# Nanobody Side Chains Against an ASCH Domain-Containing Protein

The target is an ASCH domain-containing protein from Cyanophyceae; the sequence shown may be one domain of it.

Target sequence: MVASNFKKQFAPLIESGQKQQTIRAPRKNRHAIAGETIQIYTGMRTKACTKLIAPDPLCVASLKIKIDGSEVSIEGVFLNELERQRLAIADGFDSYDKLASFFEPRMPFEGVLIAWGEWGPYWTAF

The binder is a nanobody, numbered sequentially along the chain shown.

Starting binder sequence: QVQLQESGGGLVQAGGSLRLSCAASGSTISDFIVGWYRQAPGKQRELVAVIYKEDGVDADSVKGRFTISRDNAKNTVYLQMDSLRPEDTAVYYCNAFELGPKPKDYWGQGTQVTVSS

Modelled complex:
């Protein structure tokens, strides 16, 4: 069981189910993998701590992601411009430019895309 | 239950313009990801533009020539197509994607665009 904390700006999107994924940097303790439950909070370890989803959802995907400027790859597969837009919107941003600005201080970024619920690859070509 | 109806297709000379409309009924689509796709004979359907809220983006294959926009009061999304070329000839489809705990796609029936040289 793995707990994840979210910035307050994402809380309404997570509660509504519009955001069913997150992009995290690597850490010493591992991130959730497919088949594990995820505890999802805002304000962890504060008086304002709130669980955003109950019951705890199941992790359905845990994928390697790399982000560097306009280059994004998931498990080694590069996304085109429209796929990057859909990825960003699924992650709770209004556009790829907004997601890129959020990650800019940590580029080149390598990490994990973690997903729950009835998540799908919103960024793939149709 | 959302129903999408495309309109505005037709025959146009190369270099001309068309504006496609995608009118939605049944529910509002203001919070959906809306896209225009096209499919030429013998080719796969390809995404040519997408809009979410006020942020529209067009594909490289049509870059600078197509502009996606929306009018939420009319529950309608538009594709302004300028500097049309014969290779733009295709059936154009509107797609509205509902984000949420059970994501869902809605598709229109398509409108034909034919660009003559």
């Amino acid at each position: 069981m793995v707990a994840s904390n979210f910035k307050k700006q994402f809380a309404p999107l997570i509660e509504s189910g519009q955001k069913q994924q997150t992009i995290r940097a690597p850490r010493k303790n591992r991130h959730a993998i497919a088949g594990e439950t995820i505890q999802i909070y805002t304000g962890m370890r504060t008086k304002a701590c709130t669980k955003l989803i109950a019951p705890d959802p199941l992790c359905v995907a845990s994928l390697k992601i790399k982000i560097d400027g306009s280059e994004v790859s998931i498990e080694g597969v590069f996304l085109n411009e429209l796929e990057r837009q859909r990825l960003a919107i699924a992650d709770g941003f209004d556009s790829y430019d907004k997601l890129a600005s959020f990650f800019e201080p940590r580029m080149p970024f390598e990490g994990v895309l973690i997903a729950w619920g009835e998540w799908g690859p919103y960024w793939t070509a149709f | 239950q959302v129903q999408l109806q495309e309109s505005g297709g037709g025959l146009v000379q190369a270099g001309g313009s068309l504006r496609l409309s995608c009118a939605a009924s049944g529910s509002t689509i203001s919070d959906f990801i809306v896209g225009w796709y096209r499919q030429a004979p013998g080719k796969q359907r390809e995404l040519v533009a997408v809009i979410y809220k006020e942020d529209g983006v067009d594909a490289d294959s049509v870059k600078g020539r197509f502009t996606i926009s929306r009018d939420n009061a009319k529950n309608t999304v538009y594709l302004q197509m300028d500097s049309l070329r014969p290779e733009d000839t295709a059936v154009y489809y509107c797609n509205a994607f509902e984000l949420g705990p059970k994501p869902k796609d809605y598709w229109g029936q398509g409108t034909q665009v034919t660009v003559s040289s």

Everything said here about structure and binding is inferred by computation; none of it has been observed in an experiment.

## The CDR3 tip and its CDR2 neighbor

Problem: True or false: relative to the best design so far, here the starting binder, Pro101Trp in CDR3 would favor binding to the target.

Solution: True; the substitution is predicted to improve binding, and it is carried forward. Pro101 touches only the target's Gly17. Trp101 reaches Ser16, Gly17, Gln20 and Ile53 of the target, and its side chain hydrogen-bonds to the backbone of target Glu15. The likely reason is size: tryptophan offers far more surface than proline, plus a polar group.

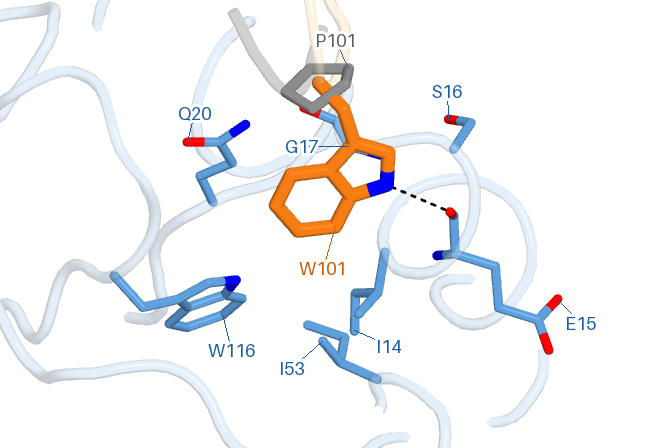
Pro101Trp in close-up, with the old side chain gray, the new one orange and target residues including Glu15, Gly17, Gln20 and Ile53 blue. Each close-up shows one of several predicted models, with close polar atoms joined by dashes; the text counts only contacts that most of the models share.

Problem: Tyr52His in CDR2 together with Leu99Pro in CDR3: keep or toss, binding-wise?

Solution: Toss; predicted binding worsens by a large margin, and the best design so far stands. Before the change, binder Tyr52 hydrogen-bonds to target Gln18 and lies against Ile89 and Asp94, while Leu99 covers target Gln18 and Trp119. Afterward the model finds no arrangement it can trust, so there are no new contacts to compare. Histidine is smaller and more polar than tyrosine, which may cost surface here, but the pair cannot be split.

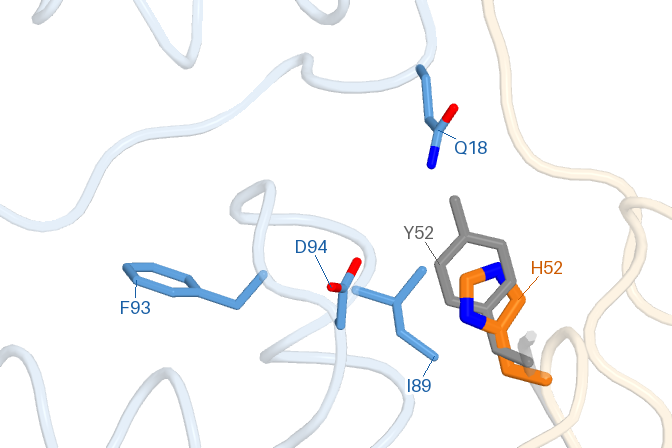
Tyr52His in close-up, with target residues Gln18, Ile89, Phe93 and Asp94.

Problem: In a hypothetical where the best design so far acquires Trp101Tyr in CDR3, which direction would binding move?

Solution: Downward, most likely, and far; the candidate is dropped. Trp101 holds the backbone of target Glu15 and covers Ser16, Gly17, Gln20 and Ile53. With tyrosine, the predicted complex loses its definition. Tyrosine is smaller, but size alone is not a full answer, since the still smaller proline of the starting binder gave a usable model. The contacts leave this one unexplained.

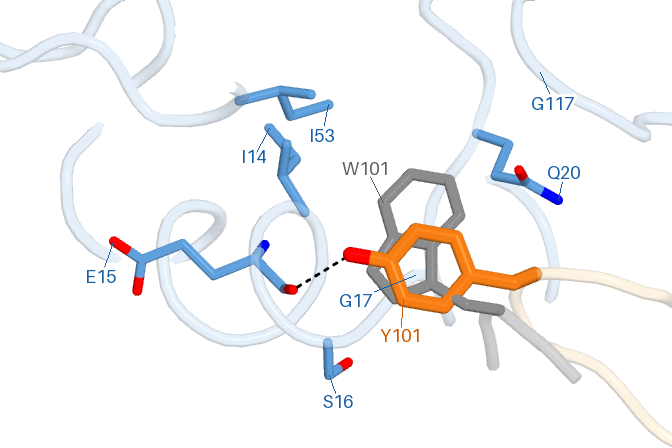
Trp101Tyr in close-up, with target residues including Glu15, Ser16, Gly17, Gln20 and Ile53.

## The CDR2 face and the CDR3 loop opposite

Problem: True or false: relative to the best design so far, Val50Ile with Tyr52Trp, both in CDR2, would favor binding to the target.

Solution: True; binding is predicted to improve, and both substitutions are carried forward. Val50 touches target Leu82, whereas Ile50 rests on Gln85 and Arg86. Trp52 gives up tyrosine's hydrogen bond to target Gln18 but still covers Gln18, Ile89 and Asp94. Binder Ile33 also gains contact with target Trp119. Both new side chains are larger and greasier, which may help, though the gain belongs to the pair.

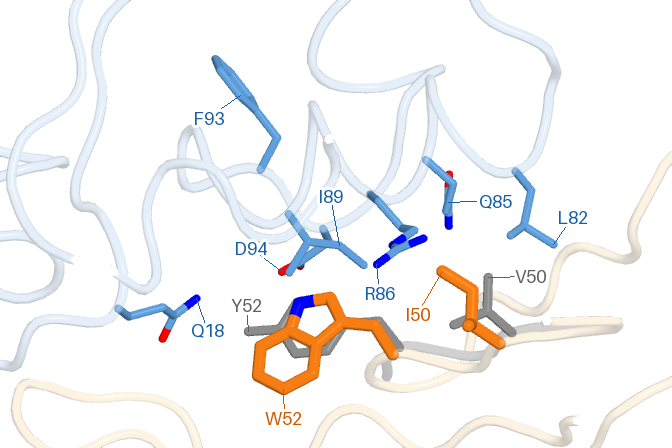
Val50Ile and Tyr52Trp in close-up, with target residues including Gln18, Gln85, Arg86, Ile89 and Asp94.

Problem: Leu99Met with Gly100Tyr, neighbors in CDR3: keep or toss, binding-wise?

Solution: Toss; the predicted loss is large, and the best design so far is unchanged. Leu99 lies against target Gln18 and Trp119, and the backbone of Gly100 hydrogen-bonds to target Gln20. Neither contact can be traced in the new candidate, whose modelled placement is unreliable. Methionine resembles leucine in character, while tyrosine puts a large side chain where glycine has none. That makes Gly100Tyr the likelier culprit, but this pair alone cannot show it.

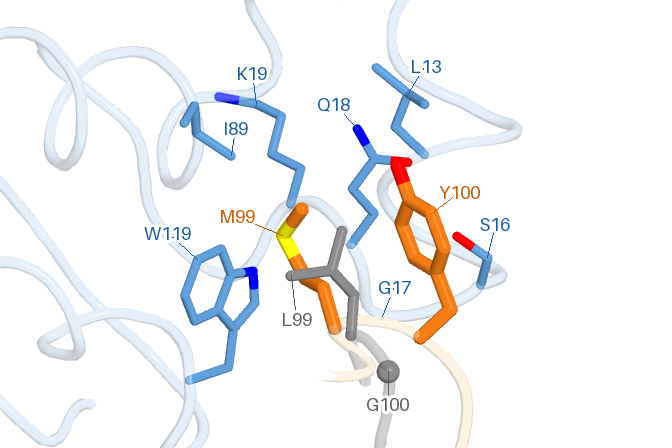
Leu99Met and Gly100Tyr laid onto the earlier design's pose, with target residues including Gly17, Gln18, Ile89 and Trp119.

Problem: In a hypothetical where the best design so far acquires Asp55Met in CDR2 and Phe97Gly in CDR3, which direction would binding move?

Solution: Downward, most likely, by a wide margin; neither substitution is kept. Asp55 sits beside target Ser95, and Phe97 lies against target Trp119. The new candidate yields no dependable complex. Glycine has no side chain with which to cover a tryptophan, a plausible part of the loss, but Asp55Met arrived at the same time and its share is unknown.

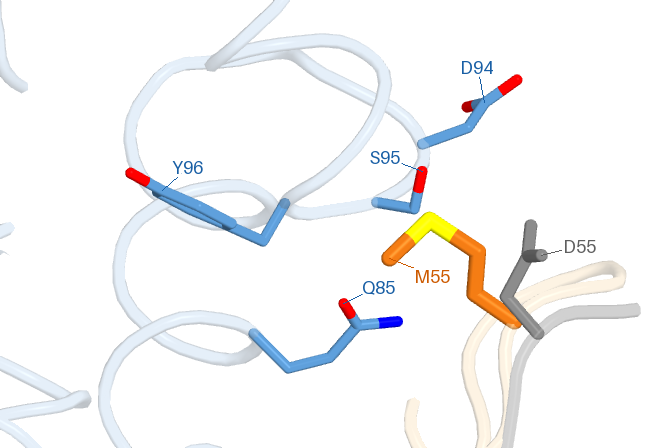
Asp55Met laid onto the earlier design's pose, with target residues Gln85, Asp94, Ser95 and Tyr96.

Problem: True or false: relative to the best design so far, Trp52Tyr in CDR2 with Trp101Pro in CDR3 would favor binding to the target.

Solution: False; the pair is predicted to disfavor binding, and the best design so far keeps both tryptophans. This time the modelled complex holds together, so the contacts can be compared. Tyr52 keeps target Ile89 and Asp94 but loses Gln18. Pro101 keeps only Gly17, losing the bond to the Glu15 backbone and the contacts with Glu15, Ser16, Gln20, Ile53 and Trp116. Binder Ile33 also loses target Trp119. Proline's smaller surface probably matters, though the two changes are not separated.

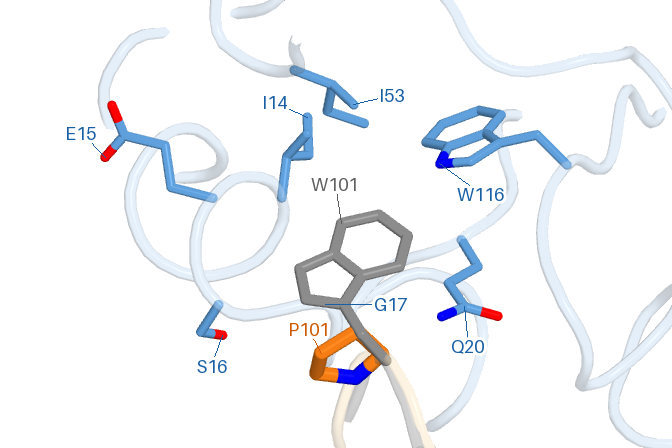
Trp101Pro in close-up, with target residues including Glu15, Ser16, Gln20, Ile53 and Trp116.

Problem: Ile50Tyr in CDR2 with Gly100His in CDR3: keep or toss, binding-wise?

Solution: Toss; predicted binding falls sharply, and the best design so far remains. Ile50 rests on target Gln85 and Arg86, and Gly100 offers its backbone to target Gln20. With both replaced, no credible interface is predicted. Each newcomer is bulkier than the residue it replaces, so crowding is a reasonable suspicion at either site, but the pair does not say which.

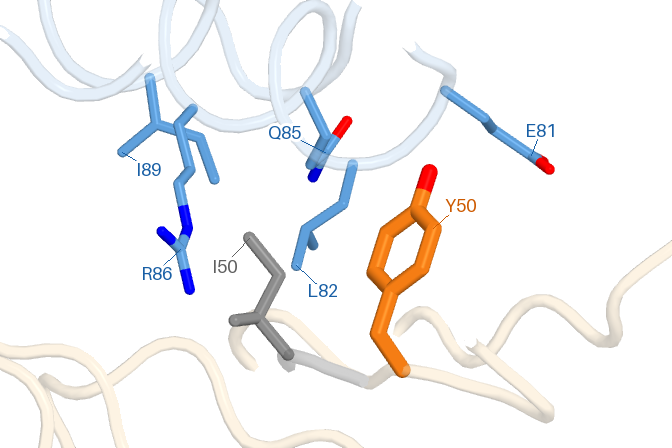
Ile50Tyr in close-up, with target residues Glu81, Leu82, Gln85, Arg86 and Ile89.

## CDR3 position 100 and the middle of CDR2

Problem: In a hypothetical where the best design so far acquires Gly100Ile in CDR3, which direction would binding move?

Solution: Downward, most likely, and steeply; glycine stays. This single change is enough to leave the model without a convincing complex. The contact at stake is the hydrogen bond from the backbone of Gly100 to target Gln20. Isoleucine has a backbone too, so the likely trouble is its added bulk.

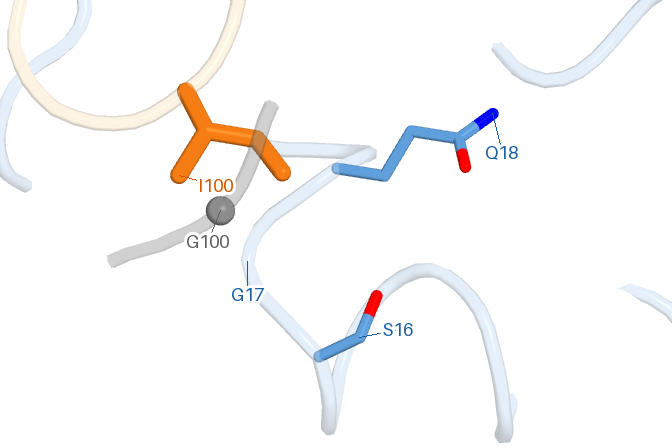
Gly100Ile in close-up, with target residues Ser16, Gly17 and Gln18.

Problem: True or false: relative to the best design so far, Ala59Leu in CDR2 with Gly100Asn in CDR3 would favor binding to the target.

Solution: False; the pair is predicted to disfavor binding strongly, and it is not carried forward. Ala59 touches target Leu82, and Gly100 makes its backbone bond to target Gln20. Neither survives in a form that can be read from the new model. Both replacements add bulk, and asparagine's polarity brings no visible rescue at position 100. How much Ala59Leu contributes is unresolved.

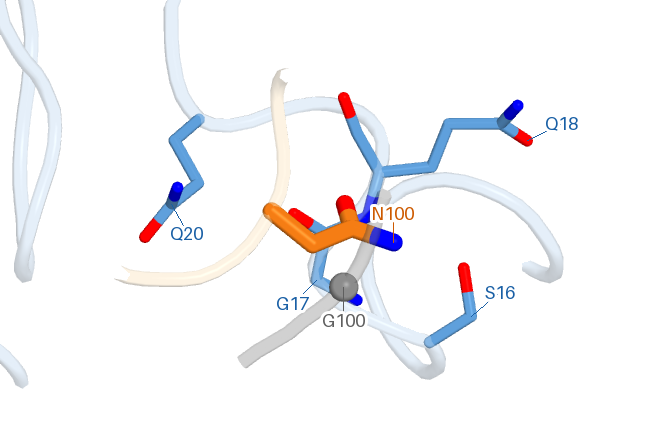
Gly100Asn in close-up, with target residues Ser16, Gly17, Gln18 and Gln20.

Problem: Ile50Thr with Asp55Gln, both in CDR2: keep or toss, binding-wise?

Solution: Either. Predicted binding is about the same, and the best design so far is retained. Thr50 trades Ile50's contacts with target Gln85 and Arg86 for one with Leu82. Gln55 still touches target Ser95, as Asp55 does, and its backbone gains a hydrogen bond to Gln85. Losses and gains may offset each other, and the pair hides any effect of either alone.

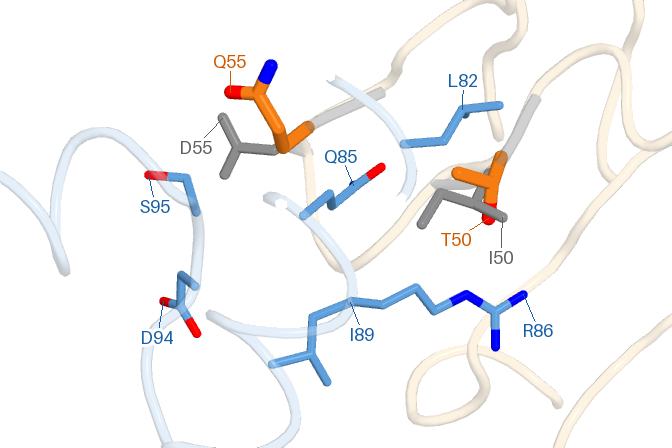
Ile50Thr and Asp55Gln in close-up, with target residues including Leu82, Gln85, Arg86 and Ser95.

Problem: In a hypothetical where the best design so far acquires Gly100Tyr in CDR3, this time with Leu99 left alone, which direction would binding move?

Solution: Downward, most likely, and far; glycine stays again. Tyrosine by itself is enough to cost the model its confidence, so the earlier failure alongside Leu99Met needs no contribution from methionine. As with isoleucine, the probable problem is a bulky side chain where the backbone of Gly100 meets target Gln20.

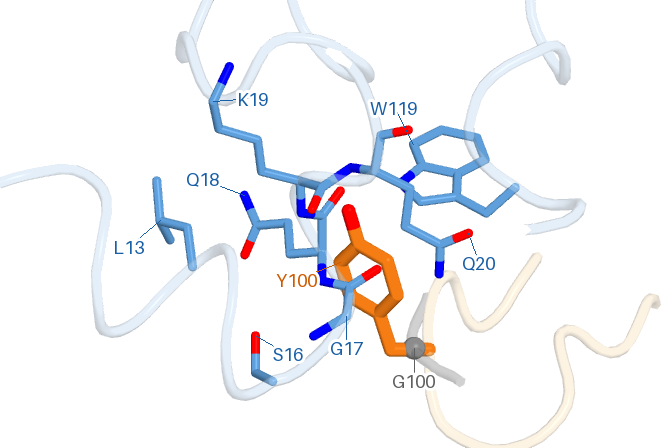
Gly100Tyr laid onto the earlier design's pose, with target residues including Gly17, Gln18, Gln20 and Trp119.

## The CDR2 edge beside the target's helix

Problem: True or false: relative to the best design so far, Trp52Tyr with Asp55Ser, both in CDR2, would favor binding to the target.

Solution: True; binding is predicted to improve, and both substitutions are carried forward. Tyr52 keeps target Ile89 and Asp94 while releasing Gln18. Ser55 swaps Asp55's contact with target Ser95 for a hydrogen bond to Gln85, and binder Tyr37 gains one to target Arg86. Serine is small, polar and uncharged, which may suit a glutamine neighbor, but the credit is shared with Trp52Tyr.

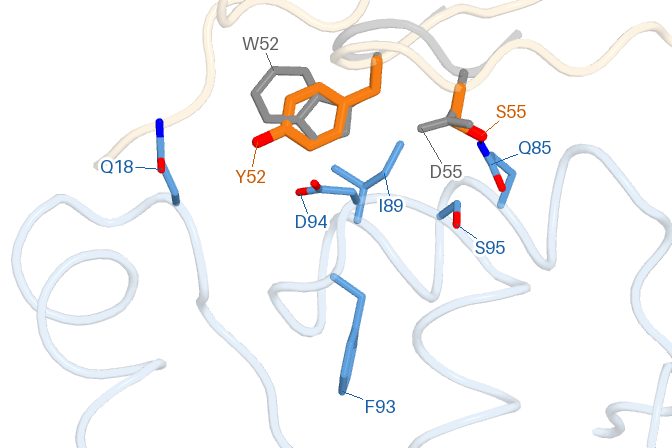
Trp52Tyr and Asp55Ser in close-up, with target residues including Gln18, Gln85, Ile89 and Asp94.

Problem: Val57Ala with Asp58Tyr, both in CDR2: keep or toss, binding-wise?

Solution: Keep; predicted binding improves, and this becomes the best design so far. Ala57 still touches target Glu81 and Gln85 but gives up Leu82. Asp58 holds a negative charge close to the like-charged Glu81; Tyr58 removes it, and its backbone hydrogen-bonds to Glu81. Binder Lys63 now touches Glu81 as well. Relief of charge repulsion is the likely reason, though the pair was not split.

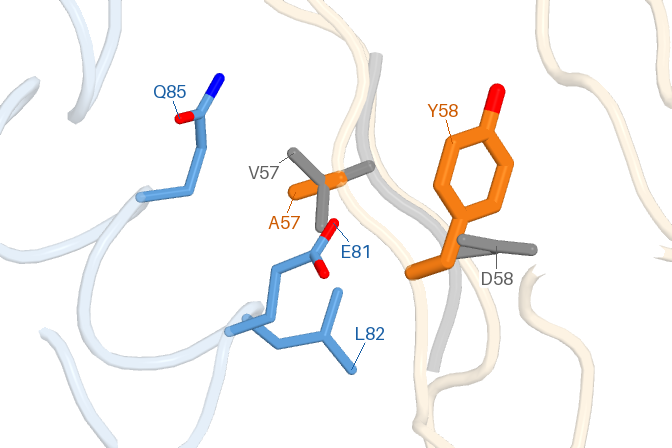
Val57Ala and Asp58Tyr in close-up, with target residues Glu81, Leu82 and Gln85.

Problem: In a hypothetical where the best design so far acquires Tyr52Phe and Ala57Val in CDR2, which direction would binding move?

Solution: Downward, most likely; neither substitution is kept. Phe52 still covers target Ile89 and Asp94, but without a hydroxyl it cannot make Tyr52's hydrogen bond to Gln18. Val57 regains Leu82, yet around target Glu81 the Tyr58 backbone bond and the Lys63 contact vanish, and binder Asp60 brings a like charge close. The lost polar contacts probably matter, but the share of each substitution is unknown.

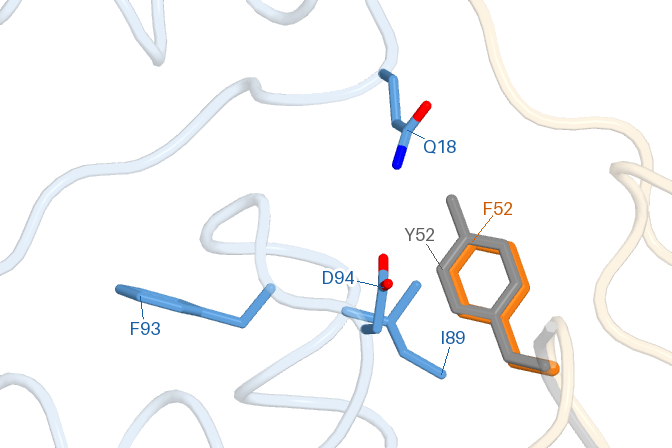
Tyr52Phe in close-up, with target residues Gln18, Ile89, Phe93 and Asp94.

## The whole interface

The overall best is the design carrying Val50Ile, Asp55Ser, Val57Ala, Asp58Tyr and Pro101Trp, with tyrosine back at position 52. It is predicted to bind far better than the starting binder.

Final binder sequence: QVQLQESGGGLVQAGGSLRLSCAASGSTISDFIVGWYRQAPGKQRELVAIIYKESGAYADSVKGRFTISRDNAKNTVYLQMDSLRPEDTAVYYCNAFELGWKPKDYWGQGTQVTVSS

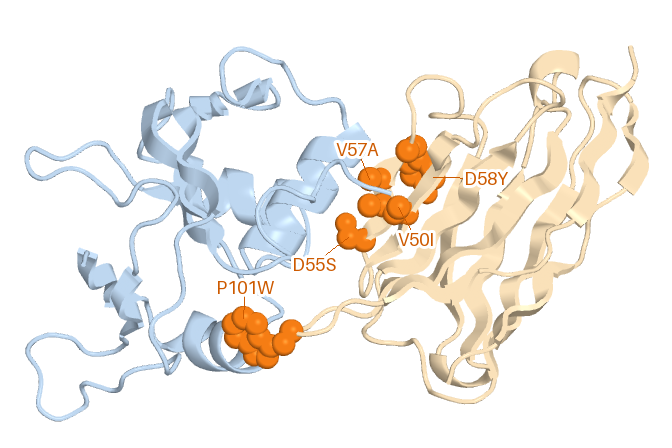
The whole final complex, with the target pale blue, the binder pale orange and the side chains that differ from the start shown as orange spheres.

What does this target want from a binder? In CDR3, the predictions favor tryptophan at 101, against the target's Glu15 to Gly17 stretch, Gln20 and Ile53; proline and tyrosine both fare worse. They favor glycine at 100, beside target Gln20. Isoleucine and tyrosine each fail there alone, and histidine and asparagine fail in pairs, so any side chain looks risky. Phe97 and Leu99 offer greasy cover for target Trp119, though they were changed only in company.

In CDR2, an aromatic residue at 52 suits target Ile89 and Asp94. Tyrosine can add a bond to Gln18, and both tyrosine and tryptophan appear in improved pairs. Isoleucine at 50 and a small polar serine at 55 sit well near target Gln85, although threonine and glutamine together did about as well as isoleucine and aspartate. Near target Glu81, the predictions favor alanine at 57 with tyrosine at 58 and a nearby lysine, and advise against added negative charge. These CDR2 lessons rest on paired substitutions, so they are held more loosely than those for positions 100 and 101.